Q: Which two proteins are we discussing? The target is an unannotated protein from a freshwater metagenome, and the sequence may be only one domain of it.
Target: MDEKTGAVIIGDAVLGDSVLHADGAPAFPPTYRFVEAYRASIRLLKGMNPTEVLTSHYPRYKGQDGIDFLDTSLAYTDLAERVALETITQAGGPITLAEIIEKCHDRLGPWENPAYTFLSYPLLGHLEVLEGYKKIKRGKNAQAIPTWSLA
The starting binder is an 89-residue helical minibinder.
Starting binder: NKIPILFALLTMILFHFAGSDDDTAKELRELLREVLKEKKITKKDMEKILELLEELLKDDDDETDAQIIEVFLFNLKKAKPEIKYPEDQ

Co-folded model of the target and the binder:
Amino acid sequence: MDEKTGAVIIGDAVLGDSVLHADGAPAFPPTYRFVEAYRASIRLLKGMNPTEVLTSHYPRYKGQDGIDFLDTSLAYTDLAERVALETITQAGGPITLAEIIEKCHDRLGPWENPAYTFLSYPLLGHLEVLEGYKKIKRGKNAQAIPTWSLA
Amino acid sequence: NKIPILFALLTMILFHFAGSDDDTAKELRELLREVLKEKKITKKDMEKILELLEELLKDDDDETDAQIIEVFLFNLKKAKPEIKYPEDQ
């Protein structure tokens, strides 16, 4: 039975692997903040089996292209979380969010300084997830700025 | 040479505080809008921006706000090392 939900309007709820300029060029990182809620929303939308996905910043997606956009968005969260953990591991000691961004932004997208500073939002989310699973731990440096290291 | 980087960093802070009801954040947001509209920033504007950010760091217990401000300050210090920052007297 070919049951389809039809068009879904998502606005800015799903952000792919980059927020785009009007001409389709990468503008800045996807700015999701609360990772598990973001993942759950994408999975819910995908489970609706939409025939179209209507967005604020991306092309109107039809058929499989809409599903692929949702899949790209989920896959990006896995990439960002893996890269965050790898960056902290390779640092060998406590590092700040700003230092994490500086060390890893080129593995997360094509943005230049300072557009990649918007990685603050997804990386904070992934740091919270990694801390919740006890993969990393929070500290503070001499300037009282929060740091992250392996647990 | 680093004016475009500065204005993009100011845009990040404006983006973050765009919906905040905090009185200090509202004052910061109004100043940032004026600076970005004029595409000019004076020494007095910068000093006021830093003062408002410092007040937010002290009075706002939201860790996301603090982390966003620290990322901004890290990048501002790289672009403008000559500025005297509140933390370092």
Where do they meet?

A: Mostly along two binder helices. Helix 1 lays Ile5, Ala8 and Leu9 against the target's Pro114, while Met12, Phe15 and His16 reach the target helix carrying Thr117, Phe118 and Tyr121. Helix 4 places Val71 among the target's Leu97, Ala98 and Ile101, with Phe74 also on Ala98. Charged pairs flank this greasy centre: binder Glu63 with target Arg138, and binder Lys78 with target Glu102. Every structure and binding effect here is computed, not measured.

Q: Each mutant is built on the current lead, and replaces it only if predicted to bind better. What does V71T do, in the middle of helix 4?

A: Predicted affinity falls sharply, so the starting design stays the current lead. Val71 packs against the target's Leu97, Ala98 and Ile101, but with Thr71 the model finds no placement it trusts, leaving no new contacts to read. Threonine is close to valine in size, so its polar hydroxyl is the likelier problem in a greasy pocket.

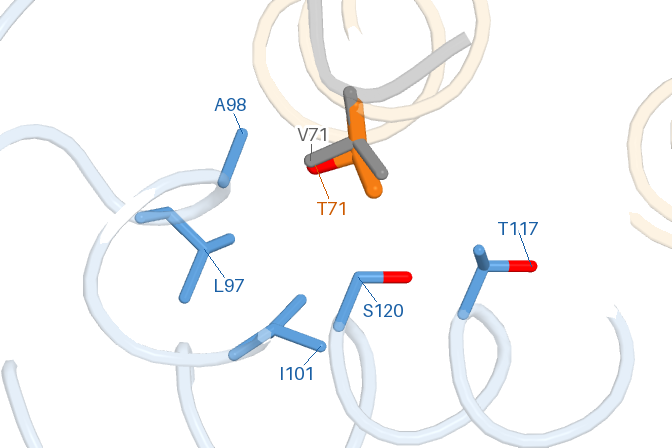
Close-up of V71T, with the old side chain gray, the new one orange and the target's Leu97, Ala98, Ile101, Thr117 and Ser120 blue. The close-ups each come from a single predicted structure, whose polar contacts are dashed; the discussion ignores those that don't recur across predictions.

Q: The next mutant combines I5T and A8V on helix 1, V71E on helix 4 and E87D in the C-terminal loop. How does it fare?

A: It is predicted to be strongly deleterious, and the current lead stands. Ile5 and Ala8 touch the target's Pro114, Val71 fills the Leu97, Ala98 and Ile101 pocket, and Glu87 has no steady contact. The mutant has no reliable predicted placement. A charge at position 71 would suit that pocket poorly, but four changes came together, so the blame can't be assigned.

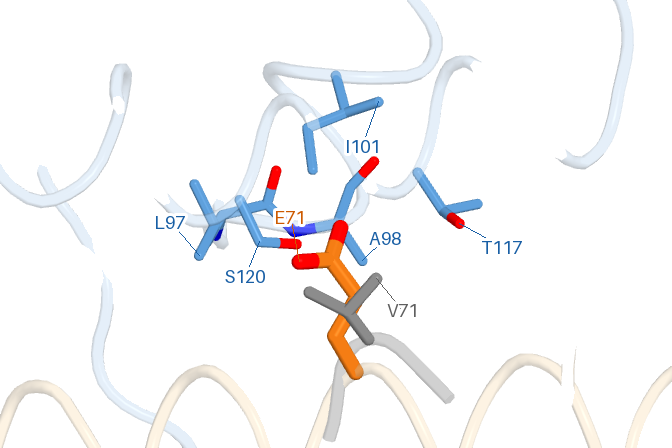
Close-up of V71E, laid onto the earlier design's pose, near the target's Leu97, Ala98, Ile101, Thr117 and Ser120.

Q: What about I5E alone, near the start of helix 1?

A: It is predicted to be neutral, so it isn't carried forward. Glu5 still rests on the target's Pro114, as Ile5 does. Nearby, Ala8 loses Pro114 and Phe15 loses Phe118, while Met12 swaps Thr117 for Tyr121. Position 5 probably sits at a forgiving edge, where a charge costs little.

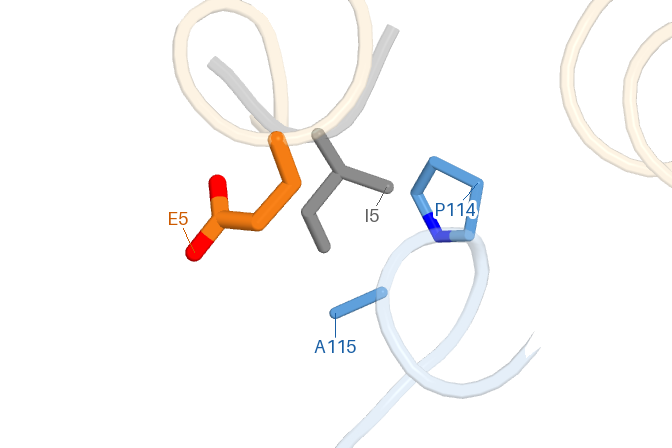
Close-up of I5E, with the old binder laid onto the new pose, beside the target's Pro114 and Ala115.

Q: And F74E, one helical turn after Val71?

A: This change is predicted to diminish binding, and the current lead is kept. Phe74 packs on the target's Ala98; Glu74 makes only slight contact there. The binder's His16 and Thr64 also lose their hydrogen bonds to the target's Tyr121 and Arg33. A negative charge is likely a poor replacement for a greasy ring, particularly with the target's Glu99 and Glu102 in the same helix.

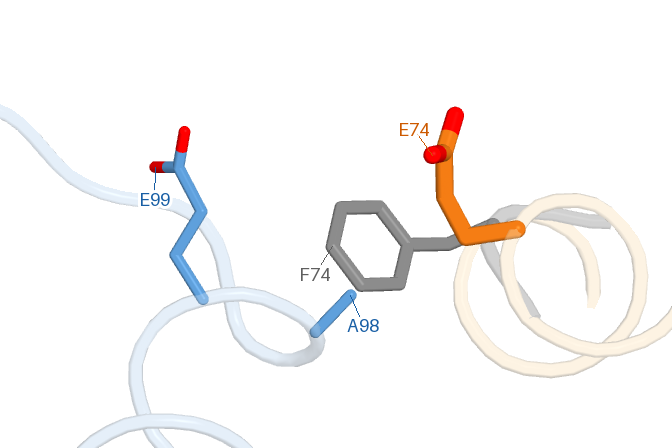
Close-up of F74E beside the target's Ala98 and Glu99.

Q: Suppose the same residue becomes isoleucine instead, F74I?

A: Computed binding stays about level, so the change is not adopted. Ile74 also touches Ala98 only lightly, and the same two hydrogen bonds, from His16 and Thr64, disappear. Since those losses are shared with F74E, they don't explain why glutamate fares worse. The difference more likely lies in the side chain itself: isoleucine stays greasy, while glutamate brings a charge.

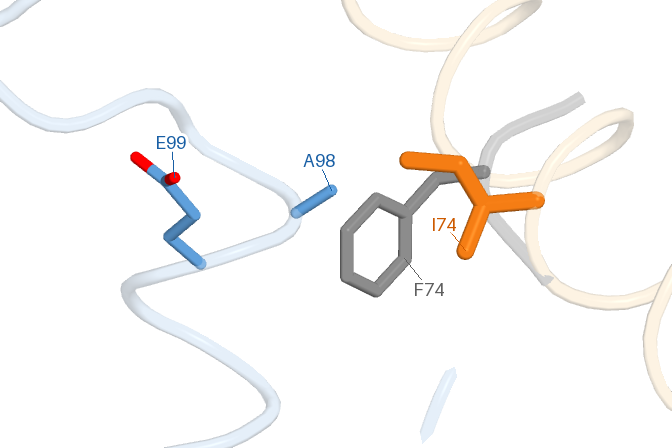
Close-up of F74I beside the target's Ala98 and Glu99.

Q: Next comes a mutant with A8V and L9V on helix 1, E63F at the start of helix 4, and E87L in the terminal loop. What happens?

A: Taken together, the four are predicted to be neutral, and none is carried forward. Val8 keeps Pro114, while Val9 loses it. Phe63 gives up Glu63's salt bridge with the target's Arg138 but packs across Arg138, Pro146 and Trp148, and Leu87 gains Ile145. Greasy contact may be making up for the lost charge pair, though the bundle can't show which changes help or hurt.

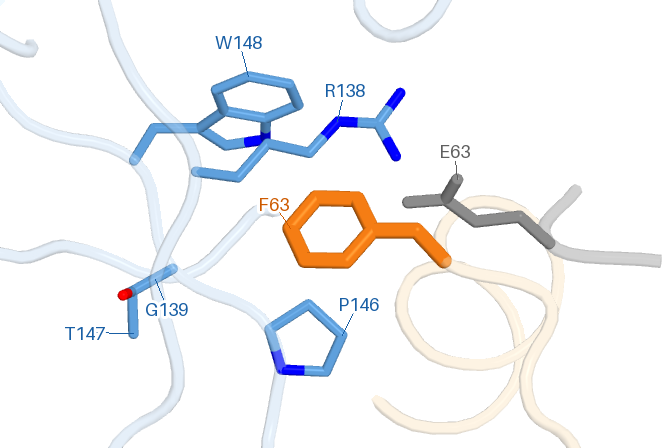
Close-up of E63F near the target's Arg138, Gly139, Pro146, Thr147 and Trp148.

Q: What does K40G do, in a loop away from the target?

A: Predicted affinity falls, so Lys40 stays. Neither residue touches the target steadily, and the only listed loss is His16 packing on Tyr121. The contacts hardly account for the drop. Glycine is unusually flexible, so a looser loop is one possible reason.

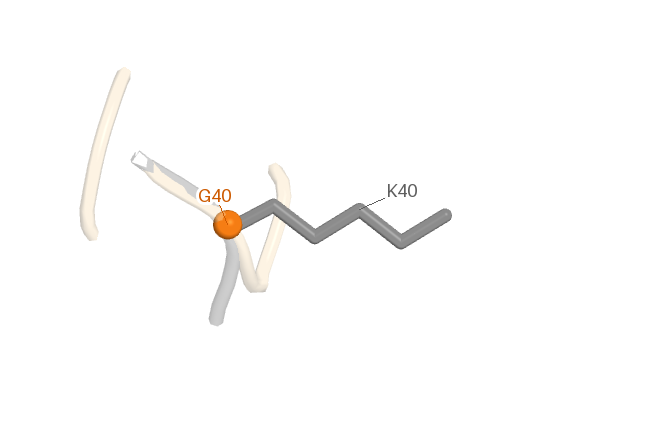
Close-up of K40G, where no target residue is close enough to be drawn.

Q: Another four-part mutant has A8M, F15L and H16I on helix 1, with N75Y on helix 4. What is its outcome?

A: It is predicted to be strongly deleterious, and the current lead remains. Before the changes, Ala8 touches Pro114, Phe15 packs on Phe118 and Tyr121, His16 both packs on and hydrogen-bonds to Tyr121, and Asn75 rests on Thr117. Afterwards the model has no trustworthy placement. The bundle removes two aromatic side chains and enlarges two others, so no single culprit emerges.

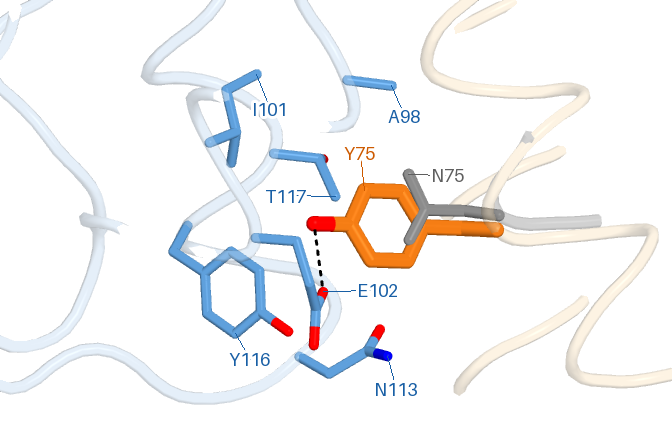
Close-up of N75Y near the target's Ala98, Ile101, Glu102, Asn113, Tyr116 and Thr117.

Q: Now F15W by itself, on helix 1?

A: Computed binding goes up, and F15W becomes part of the current lead. Trp15 keeps Phe118 but no longer packs on Tyr121. Over on helix 4, Thr64 gains a hydrogen bond to the target's Glu128, Gln67 gains one to Trp148, and Ile68 packs on Leu124. A larger aromatic surface plausibly suits Phe118, though the gains on the other helix may matter as much.

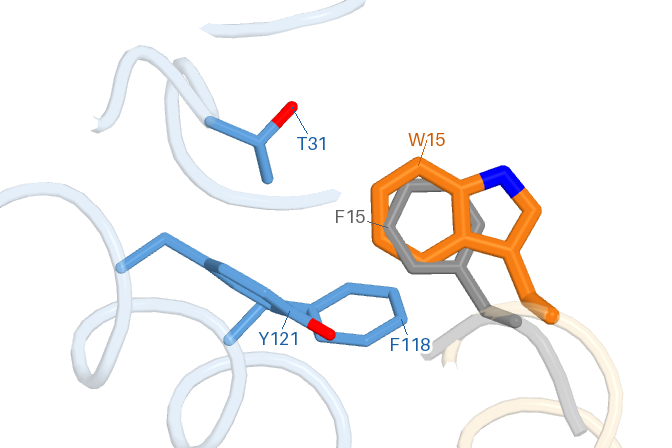
Close-up of F15W near the target's Thr31, Phe118 and Tyr121.

Q: With Trp15 in place, the next mutant adds I5Q and M12I on helix 1, K44A on helix 3 and A66I on helix 4. Does the prediction move?

A: Yes, the set is predicted to be beneficial, and all four changes join the current lead. Gln5 only grazes Asn113 and Pro114. Ile12 keeps Pro114 and Phe118 but drops Ala115 and Thr117, while Ala44 is as contact-free as Lys44. The clearest direct gain is Ile66, which packs on the target's Pro146 where Ala66 made no steady contact. Added greasy surface there may help, but the four are never separated.

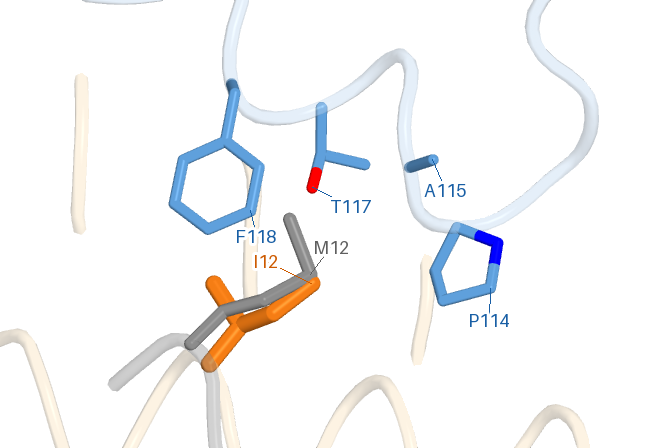
Close-up of M12I near the target's Pro114, Ala115, Thr117 and Phe118.

Q: On this new background, what about V71Q?

A: Predicted affinity falls steeply, and Val71 stays. It now packs on Thr117 as well as Leu97, Ala98 and Ile101. With Gln71, the model again reaches no dependable placement. Glutamine is uncharged but both longer and more polar than valine, and either trait could be a poor match for this greasy pocket.

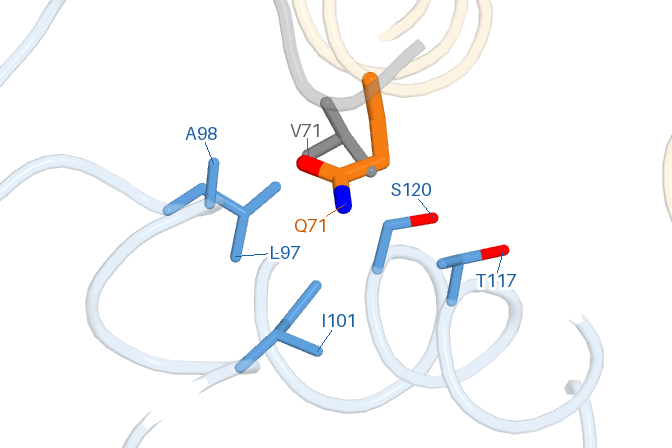
Close-up of V71Q near the target's Leu97, Ala98, Ile101, Thr117 and Ser120.

Q: And L10F, elsewhere on helix 1?

A: It is predicted to be neutral, leaving the current lead unchanged. Neither Leu10 nor Phe10 has a steady contact with the target, and no other contact shifts. One greasy side chain replaces another away from the interface, which fits the flat result.

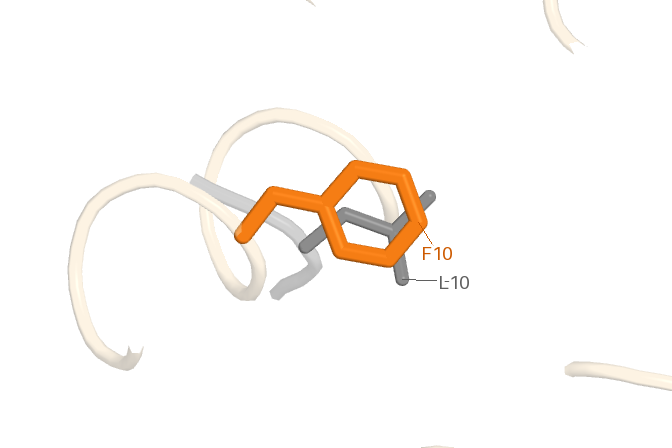
Close-up of L10F, where no target residue is close enough to be drawn.

Q: Position 74 comes up again, this time as F74V. What does the smaller side chain do?

A: Computed binding barely changes, so Phe74 is retained. Val74 still packs on Ala98 but gives up Glu102. Around it, Gln5 settles on Pro114, Ile66 reaches Ile145 and Asn75 reaches Thr117, while Ile12 loses Pro114. As with F74I, a smaller greasy side chain appears to be tolerated here.

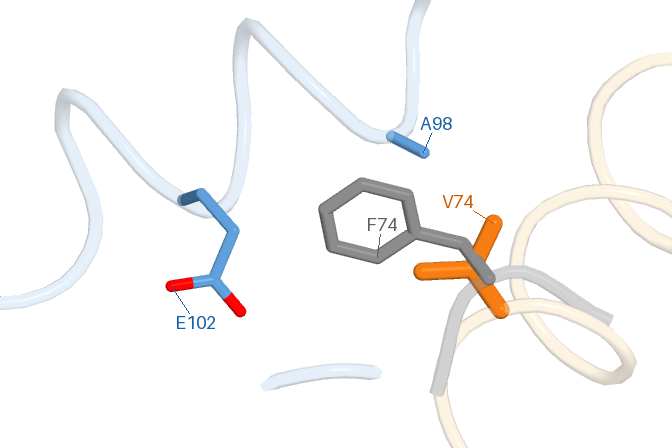
Close-up of F74V near the target's Ala98 and Glu102.

Q: The next mutant joins Q5F and L9F on helix 1 with V71I and F74L on helix 4. All four new residues are greasy. How does it do?

A: The combination is predicted to diminish binding severely, and it is dropped. Phe5 packs on Pro114, but Phe9 merely brushes Pro114 and Thr117. Ile71 holds Leu97 and Ala98 while losing Ile101 and Thr117, and Leu74 has only a light touch on Ala98. Trp15 also loses Phe118. Greasiness alone evidently isn't enough; the new shapes may fit together badly, but no one change can be blamed.

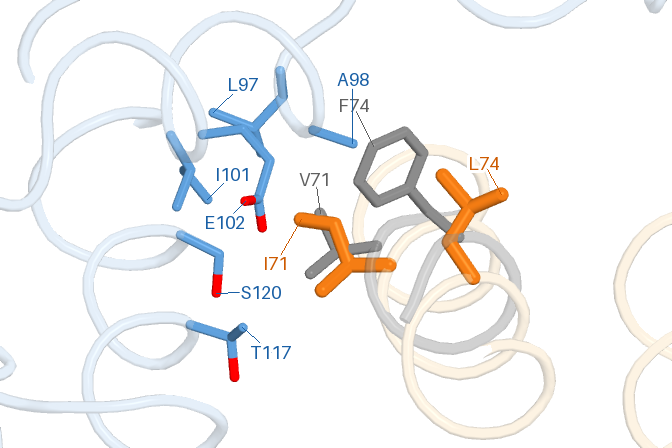
Close-up of V71I and F74L near the target's Leu97, Ala98, Ile101, Glu102, Thr117 and Ser120.

Q: What follows from L57P, on helix 3?

A: Predicted affinity is essentially unchanged, so Leu57 stays. It packs on the target's Ile145, a contact Pro57 lacks. In exchange, His16 packs on Tyr121 and the backbone of Asp62 hydrogen-bonds to Arg138. Those gains may offset the loss, suggesting that Leu57's contact is not essential.

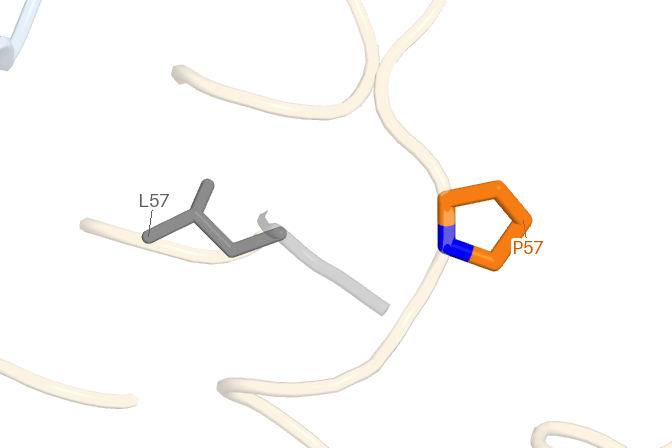
Close-up of L57P, with the old binder laid onto the new pose and no target residue close enough to be drawn.

Q: A8F puts a large ring where a small alanine sits on helix 1. Does it matter?

A: It is predicted to be neutral, and the current lead keeps Ala8. Phe8 holds Pro114 and adds Ala115 and Phe118, while Gln5 also packs on Pro114. The added contact brings no predicted gain, and the contacts don't say why.

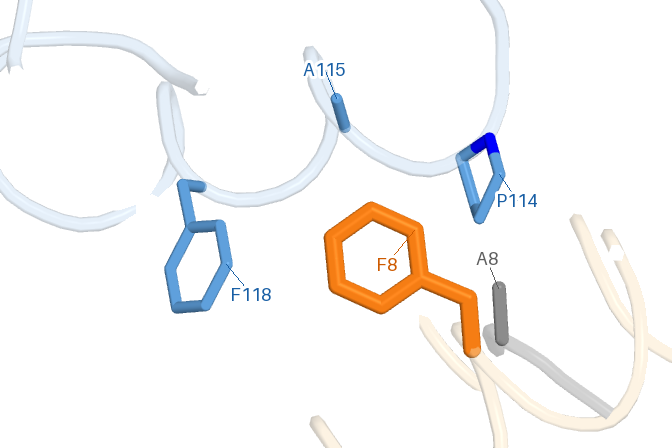
Close-up of A8F near the target's Pro114, Ala115 and Phe118.

Q: Then V71F, a greasy but much larger side chain in the central pocket?

A: Computed binding goes down dramatically, and Val71 is kept. Valine's contacts with Leu97, Ala98, Ile101 and Thr117 have no readable successor, because the model can't place this mutant with confidence. Phenylalanine isn't polar, so size is the likelier fault: the pocket probably has no room for a ring.

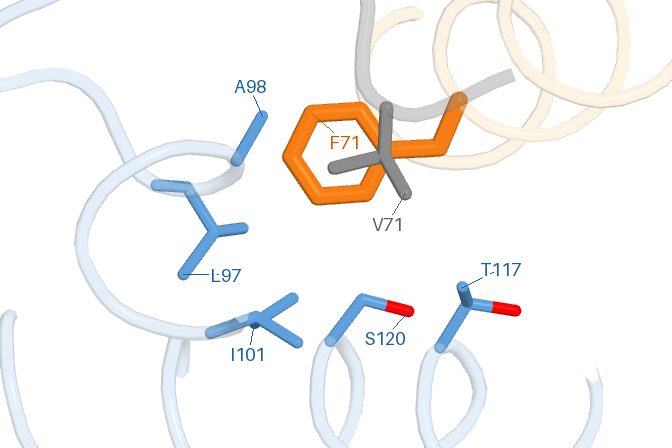
Close-up of V71F near the target's Leu97, Ala98, Ile101, Thr117 and Ser120.

Q: Another combined mutant carries L9P on helix 1, with I66M, E70Q and N75R on helix 4. What is predicted?

A: A large loss of affinity, so none of the four is accepted. Yet Arg75 gains plenty: a salt bridge with the target's Glu102 and hydrogen bonds to Asn113 and Tyr116. Pro9 keeps Pro114 and Gln70 keeps Ile145, but Met66 trades Pro146 for faint contact with Ala144 and Ile145. Proline tends to disrupt helices, so L9P is a suspect, though an unproven one. New polar contacts plainly don't guarantee a better prediction.

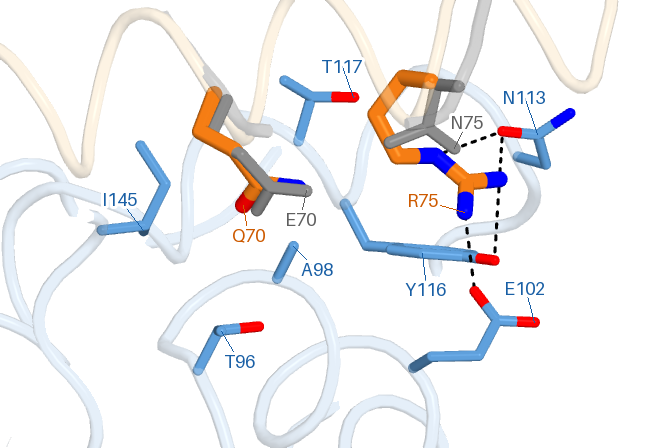
Close-up of N75R and E70Q near the target's Thr96, Ala98, Glu102, Asn113, Tyr116, Thr117 and Ile145.

Q: And H16Y, on helix 1 facing the target's Tyr121?

A: This change is predicted to boost binding, and it enters the current lead. His16 hydrogen-bonds to Tyr121, whereas Tyr16 touches it only lightly. On contacts alone that looks like a loss, so they don't explain the gain. The swap does keep an aromatic ring facing Tyr121.

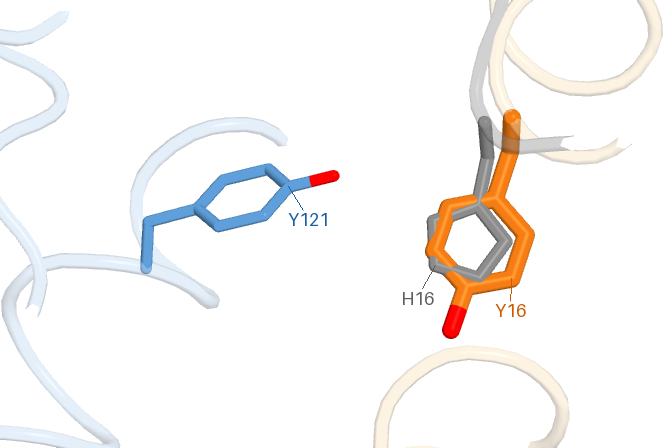
Close-up of H16Y beside the target's Tyr121.

Q: Where does that leave the design?

A: The best design overall is this one, carrying I5Q, M12I, F15W, H16Y, K44A and A66I. Its predicted affinity is far above that of the starting binder, and its modelled interface is confident.
Final binder: NKIPQLFALLTIILWYFAGSDDDTAKELRELLREVLKEKKITKADMEKILELLEELLKDDDDETDIQIIEVFLFNLKKAKPEIKYPEDQ

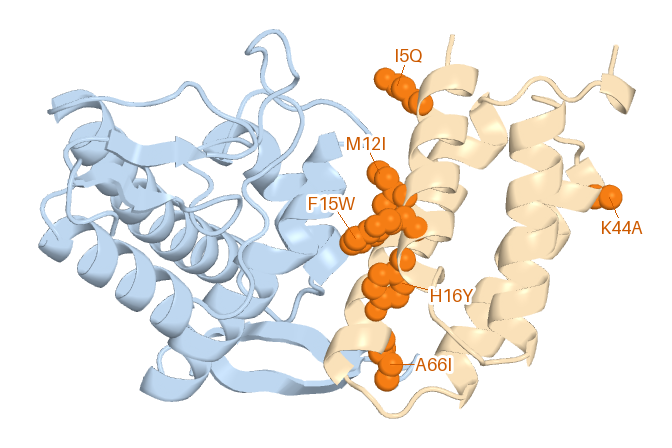
The whole final complex, with the target pale blue, the binder pale orange and the side chains that differ from the start shown as orange spheres.

Q: So what does this target want from a binder?

A: Above all, the predictions favor valine at position 71, packed among the target's Leu97, Ala98, Ile101 and Thr117. Threonine, glutamine and phenylalanine each cost a great deal alone, so both polarity and bulk look harmful. Glutamate and isoleucine also appear in failed mutants, but only alongside other changes.

At position 74, near Ala98 and Glu102, a greasy side chain is favored. Phenylalanine, isoleucine and valine come out about equal, while glutamate is worse. Leucine is seen only in a failed combination.

On helix 1, tryptophan at 15 against Phe118 and tyrosine at 16 near Tyr121 are the two single changes predicted to help. Around Pro114 the demands are looser: position 5 accepts glutamate, and position 8 accepts phenylalanine without benefit. Proline at 9 is best treated with caution, though it was never tested alone.

Along the strand side, Ile66 near Pro146 belongs to a favorable set, but its own share is unknown. Glu63 pairs with Arg138 and Lys140 in the final model, and Lys78 pairs with Glu102. Those charges complement the target, although phenylalanine at 63 is tolerated within a neutral combination.

Finally, residues off the interface can still count, as K40G shows. The predictions favor filling the central pocket snugly with a small greasy side chain, placing large aromatics beside Phe118 and Tyr121, and not trusting extra contacts by themselves to signal a better binder.